Q: Which surface of the target, a VOC domain-containing protein, does this antibody Fv cover?

The target is: MLAALDHVQLAAPPGTEDALRAFYTGALGMTEIPKPPVLAARGGCWFRAGSVQLHVGVERDFRPAKKAHPGLRVTGIDALAARLTAHGAPVTWDDDLPGHRRFYSEDPAGNRLEFLQPH

The starting design is: VH: QVQLVQSGAEVKKPGASVKVSCKAFGYNFIYYAIHWVRQAPGQGLEWVGWIQPKSGETRYAQKFQGRVTMTRDTSISTAYMELSRLRSDDTAVYYCARLYVFMIDGGLSWGQGTMVTVSS VL: DIQMTQSPSSVSASVGDRVTIACQASQYINVFLNWYQQRPGKAPQLLIYAASNLQSGVPSRFSGSGSGTDFTLTINSLQPEDFATYYCQQMDSAPITFGGGTKLEIK

A model of the two together, with the target as the first chain:
């Protein structure tokens, strides 16, 4: 039986790791977690916030997906949107999902991210 | 070494426009927002807005909405701020900067500033 | 908008003194606060990021503390090069706002 979502794997071009760290740790407040040494040589970086894990791997020919993205449940969604905006991240609200407030943003590599909070 | 280098000082008459440039060195320009901040002589710091170089998206402080336009040319790692319908109280040093709470590389995060003088 | 209130607006001190500068936010900003030093005719330079972290290359006589709404920059054993203007800056919410500045003058 499936038990839980363990992590979401994202991709980014080589050389984006510093920008990704600034975004995921600085703006989102996640903690970078160490990669096993054998995987660290591949580049990329892993992040955690509570039970949420995002792993960003290096992909030389990376192109961000236009539709595919993680949906992240959050608390204090207005404060998060304001903080992402202060850090230069795009924030696009919509109200198309009944029972939720949500906005879309992007990480520095262009990965689409959805942030949502139930009413 | 991260460095932001701005265009030279400008003297303008009221009603004119000015366009200040900010060229980035030592990092990948498209992955960080460029903020613009100004400082009138003897005064404090005032945020003008930012541009995200990858997308071209902008945010402006409400005070400047309708008079400021921020653009960039990713091929030369350069951001621009244009301020129109200049008034004497637009006289200030204009800075470009990378502004993040957790600055990983720790290098220079502000340009040297561009003095814009508006006088009749 | 988040108002940042700095105090004092100026302070006179001697080389070797300890100086404390306060910054208060009008609402909770967690640790999303930076401290800058600006010497006359120069761009601001980052001293402290995320309320308490010393920027690389900044002398250890500088320290920052606080979270939430109340923040402090402390300079121990002032040196001649420390006579400058100091600004706090919040980055928790756009628009980004700065404190009014504290001018540190030689006594």

A: Mainly two helical stretches, around target T16 to A27 and A79 to H87, plus nearby loop residues such as G88 and P108. Numbering is sequential along each chain, not by an antibody scheme. All structures and binding effects here are computed by a structure prediction model, not measured.

Q: With the starting design as the reference, is there any binding benefit from VL S93N?

A: None. It's predicted to be a serious liability. In CDR-L3, S93 only grazes target A82, R83 and A86, yet with asparagine the model finds no reliable binding arrangement. The larger side chain may not fit so close to the helix.

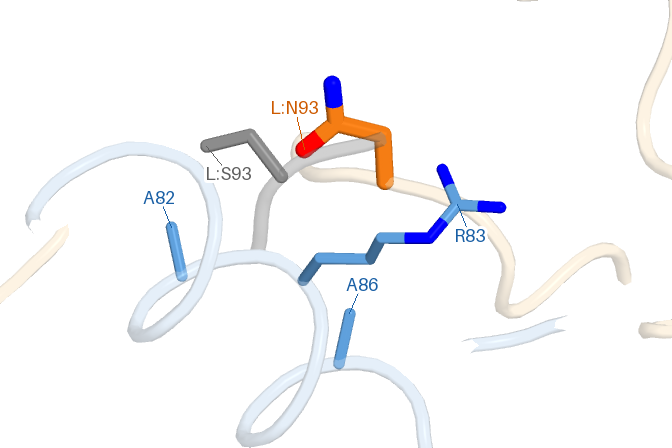
VL S93N beside target A82, R83 and A86, with the old side chain gray, the new one orange and target residues blue. Each close-up shows one of several predicted models, with close polar atoms joined by dashes; the discussion ignores those that don't recur across predictions.

Q: Is the VL I96L candidate worse at binding than the reference?

A: Yes, it is predicted to be far worse. I96 in CDR-L3 rests against target A86, while leucine leaves the docking uncertain. The two side chains are the same size, so the position of the branch probably matters.

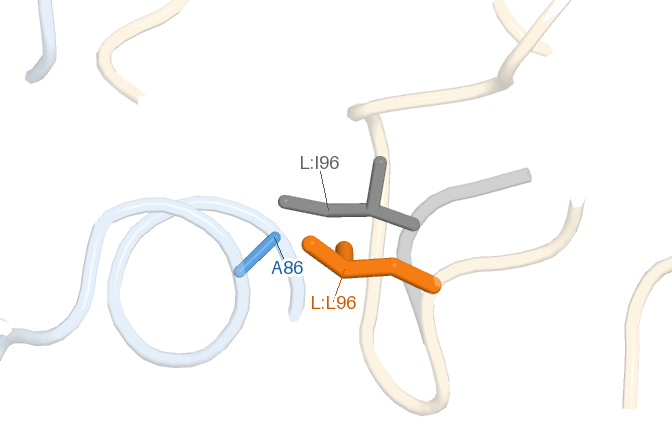
VL I96L beside target A86.

Q: Does VL A94S reduce affinity for the target?

A: Yes, predicted affinity drops sharply. A94 in CDR-L3 touches target T85 and A86 and makes a backbone-to-backbone hydrogen bond with A82. Serine yields no dependable complex, perhaps because its hydroxyl is poorly suited to lying against methyl groups.

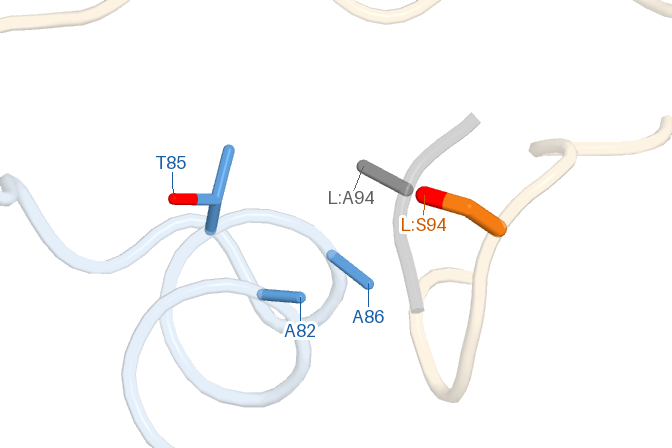
VL A94S with target A82, T85 and A86.

Q: What does VH Y100F do to affinity?

A: It lowers the computed affinity greatly. Y100 in CDR-H3 lies against target A22, and with phenylalanine the binder cannot be placed with confidence. Only the hydroxyl is removed, and that packing contact alone doesn't explain the loss.

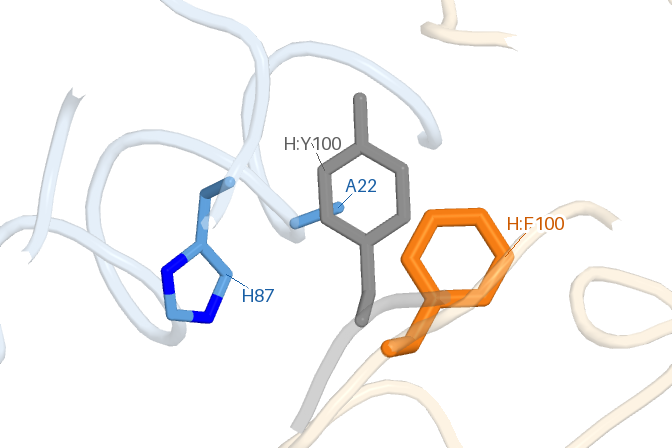
VH Y100F laid onto the reference pose, with target A22 and H87.

Q: Would VH Y32D be preferred over the reference for engaging the target?

A: No, the reference is expected to bind far better. Y32 in CDR-H1 sits against target A19 and hydrogen-bonds to its backbone. With aspartate, no convincing pose emerges. A short carboxylate probably cannot replace the ring's reach or its hydroxyl.

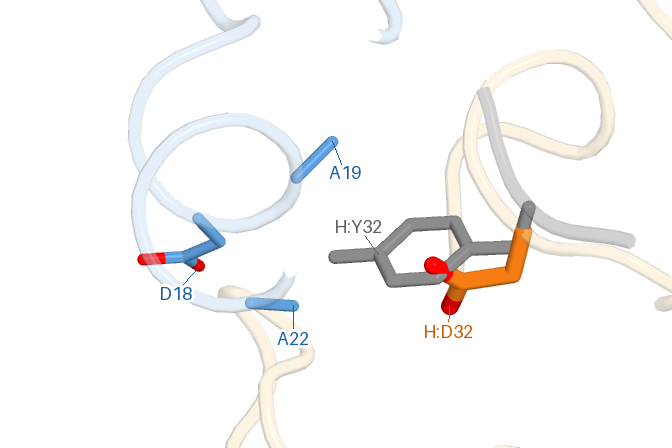
VH Y32D laid onto the reference pose, with target D18, A19 and A22.

Q: Say we put VL F32W into the binder. Gain, loss, or no real change?

A: A large predicted loss. F32 in CDR-L1 leans on target R83 and H87, whereas the tryptophan candidate has no clear placement. Its double ring may be too bulky for that space.

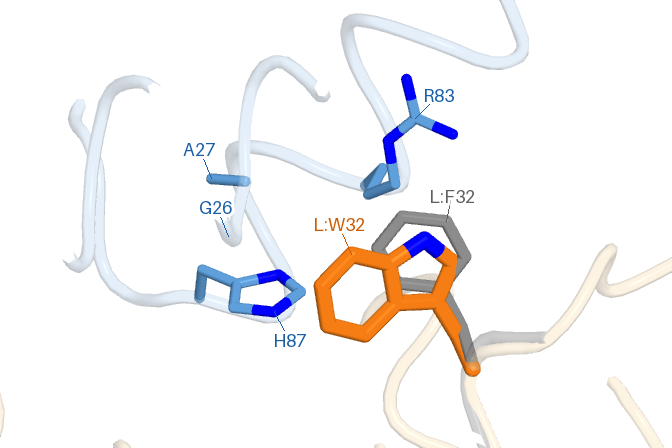
VL F32W laid onto the reference pose, with target G26, A27, R83 and H87.

Q: Any binding benefit from VH F102E?

A: None. It's a major liability in the prediction. F102 in CDR-H3 covers target G26, where the lack of a side chain lets a ring approach the backbone. Glutamate leaves the complex uncertain, plausibly because it replaces that flat surface with a charge.

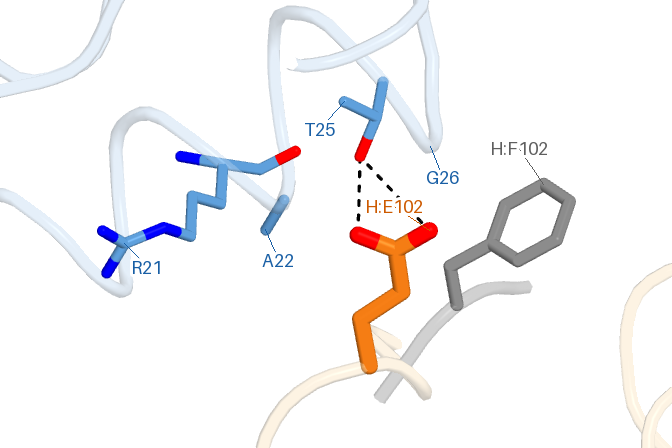
VH F102E with target R21, A22, T25 and G26.

Q: Is VH F102D worse at binding than the reference?

A: Yes, it is predicted to be worse. Aspartate touches target A22 in place of the ring's contact with G26. Both acids fall short, suggesting a preference for a ring, though the contacts don't show why aspartate costs less.

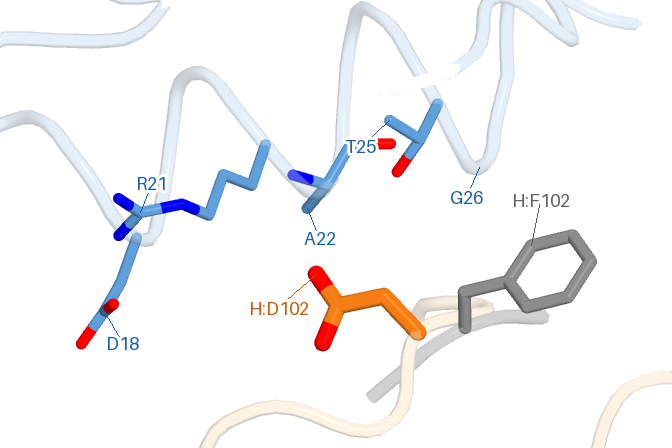
VH F102D with target D18, R21, A22, T25 and G26.

Q: Does VL F32E reduce affinity?

A: Yes, modelled affinity falls steeply. The ring against target R83 and H87 is gone, and no trustworthy pose remains, although glutamate could in principle pair with arginine. Taken with tryptophan, this suggests a need for a modestly sized ring.

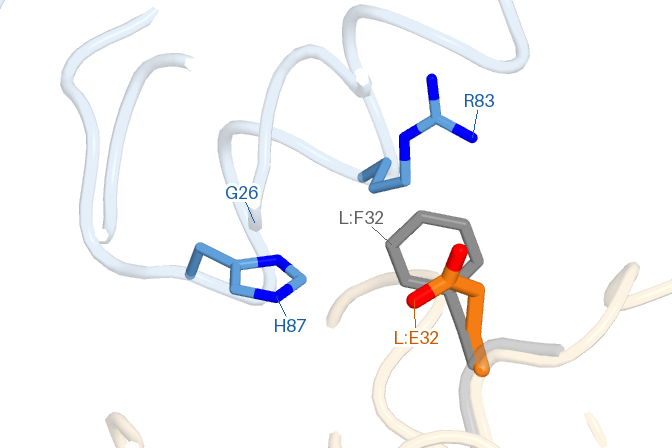
VL F32E laid onto the reference pose, with target G26, R83 and H87.

Q: What does VL A94I do to affinity?

A: It raises predicted affinity, and this candidate becomes the reference. Isoleucine keeps the contacts with target T85 and A86, although the backbone hydrogen bond with A82 disappears. Extra nonpolar surface probably more than compensates, which also fits serine's poor showing.

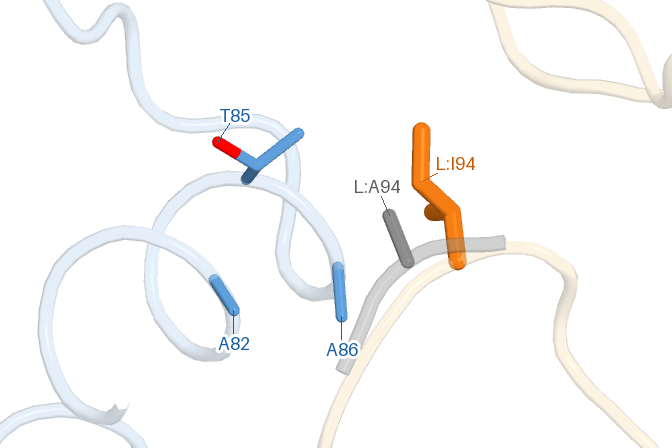
VL A94I with target A82, T85 and A86.

Q: Would adding VH Y32V give a candidate preferred over this reference?

A: No, the reference is predicted to bind much better. Valine loses tyrosine's packing and hydrogen bond with target A19 and makes no lasting contact. VH F102 picks up target A22, which is not enough. As with aspartate, the replacement seems too short.

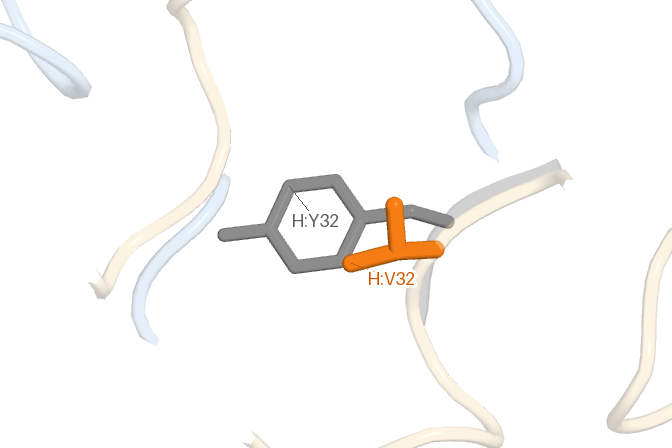
VH Y32V, with the old binder laid onto the new pose and no target residue close enough to draw.

Q: Say we introduce VH Y100N. Gain, loss, or no real change?

A: A predicted loss. In the current reference, Y100 presses against target H87 and hydrogen-bonds to its backbone. Asparagine merely brushes H87, and VH I104 loses touch with target D18. Since phenylalanine also fares badly, the position probably needs both ring and hydroxyl.

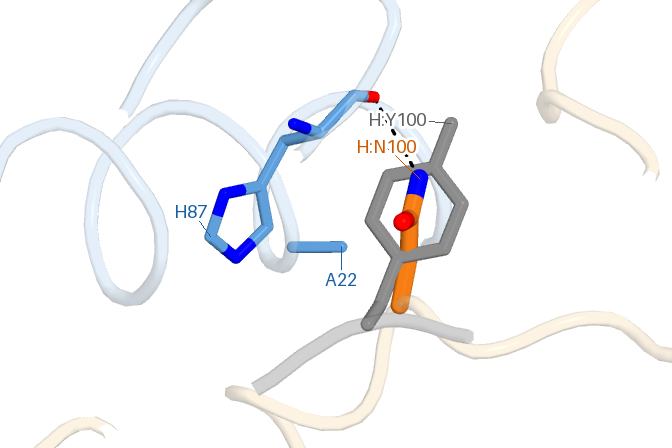
VH Y100N with target A22 and H87.

Q: Any binding benefit from VH I104P?

A: Yes, a predicted benefit, so it joins VL A94I in the reference. I104 in CDR-H3 contacts target D18 and R21. Proline keeps both and adds A22, while VH V101 gains target G26. Proline restricts the backbone, which may hold the loop in a shape that suits this helix.

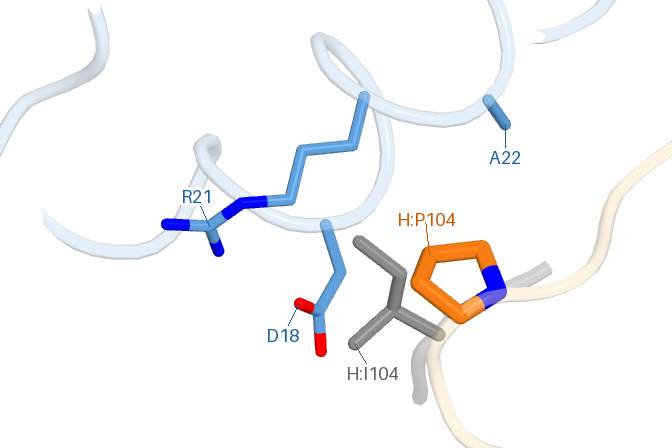
VH I104P with target D18, R21 and A22.

Q: Is VL I94V worse at binding than the reference?

A: Yes, it is modelled as worse, so isoleucine stays. Valine still meets target T85 and A86, but VH P104 loses target D18 and R21. Removing one carbon may shift how the whole Fv sits, although the local contacts reveal no cause.

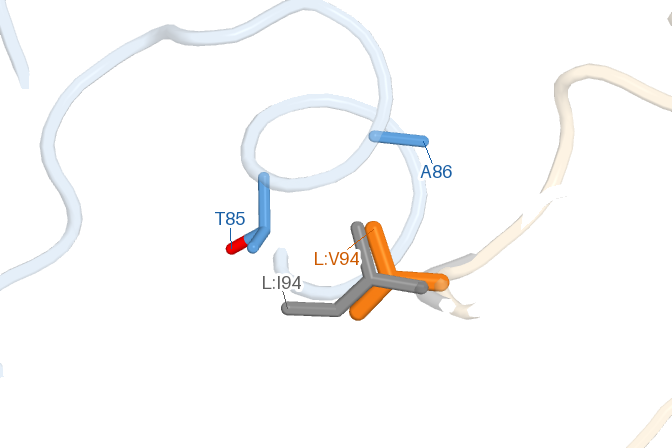
VL I94V with target T85 and A86.

Q: Does VH F102Y reduce affinity?

A: No, predicted affinity increases, and the change is kept. Tyrosine lies across target R21, T25 and G26, as phenylalanine does in the reference, and VH M103 gains a contact with target A22. Unlike the acids, it preserves the ring. Its hydroxyl shows no hydrogen bond to the target, so the gain may come from how the loop settles.

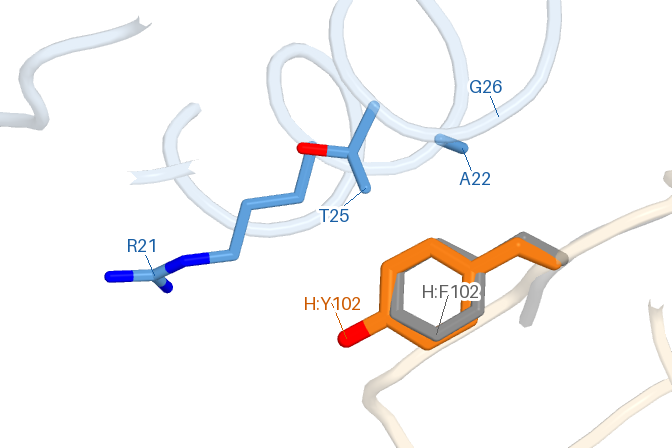
VH F102Y with target R21, A22, T25 and G26.

Q: Which candidate ranks highest overall?

A: The one combining VL A94I, VH I104P and VH F102Y. It is predicted to bind far better than the starting design, with a confidently modelled interface.

Its sequence is: VH: QVQLVQSGAEVKKPGASVKVSCKAFGYNFIYYAIHWVRQAPGQGLEWVGWIQPKSGETRYAQKFQGRVTMTRDTSISTAYMELSRLRSDDTAVYYCARLYVYMPDGGLSWGQGTMVTVSS VL: DIQMTQSPSSVSASVGDRVTIACQASQYINVFLNWYQQRPGKAPQLLIYAASNLQSGVPSRFSGSGSGTDFTLTINSLQPEDFATYYCQQMDSIPITFGGGTKLEIK

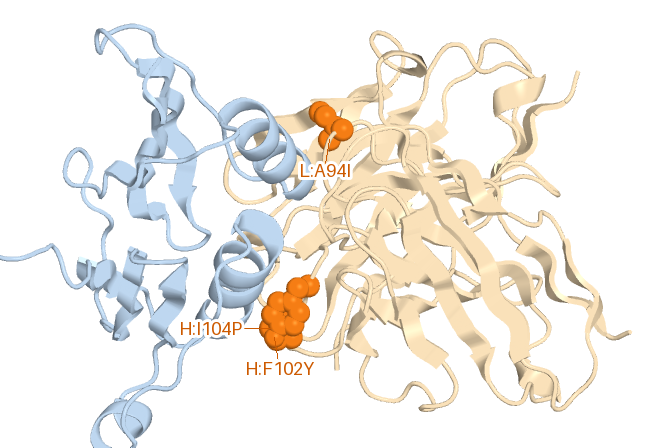
The whole final complex, with the target pale blue, the binder pale orange and side chains that differ from the start as orange spheres.

Q: What does this target want from a binder?

A: Along the first helical stretch, the predictions favor rings lying close to small target residues. They prefer tyrosine at VH 32, reaching the backbone of target A19, and tyrosine at VH 102, covering target R21, T25 and G26. Proline is favored at VH 104, against target D18 and R21.

Along the second, they favor closely fitted nonpolar side chains: isoleucine at VL 94 against target T85 and A86, isoleucine at VL 96 against A86, and phenylalanine at VL 32 against R83. Tyrosine at VH 100 spans both stretches, touching target A22 and H87. The modelled interface also has a salt bridge from VL D92 to target R83, and hydrogen bonds from VH W50, Q52 and K54 to the target's backbone, though no candidate tests these.

The predictions argue against replacing the tested aromatics with acidic or short side chains, removing the hydroxyl at VH 100, or making VL 94 smaller or polar. They also disfavor extra bulk at VL 32 or VL 93, and even the shift in branching from isoleucine to leucine at VL 96.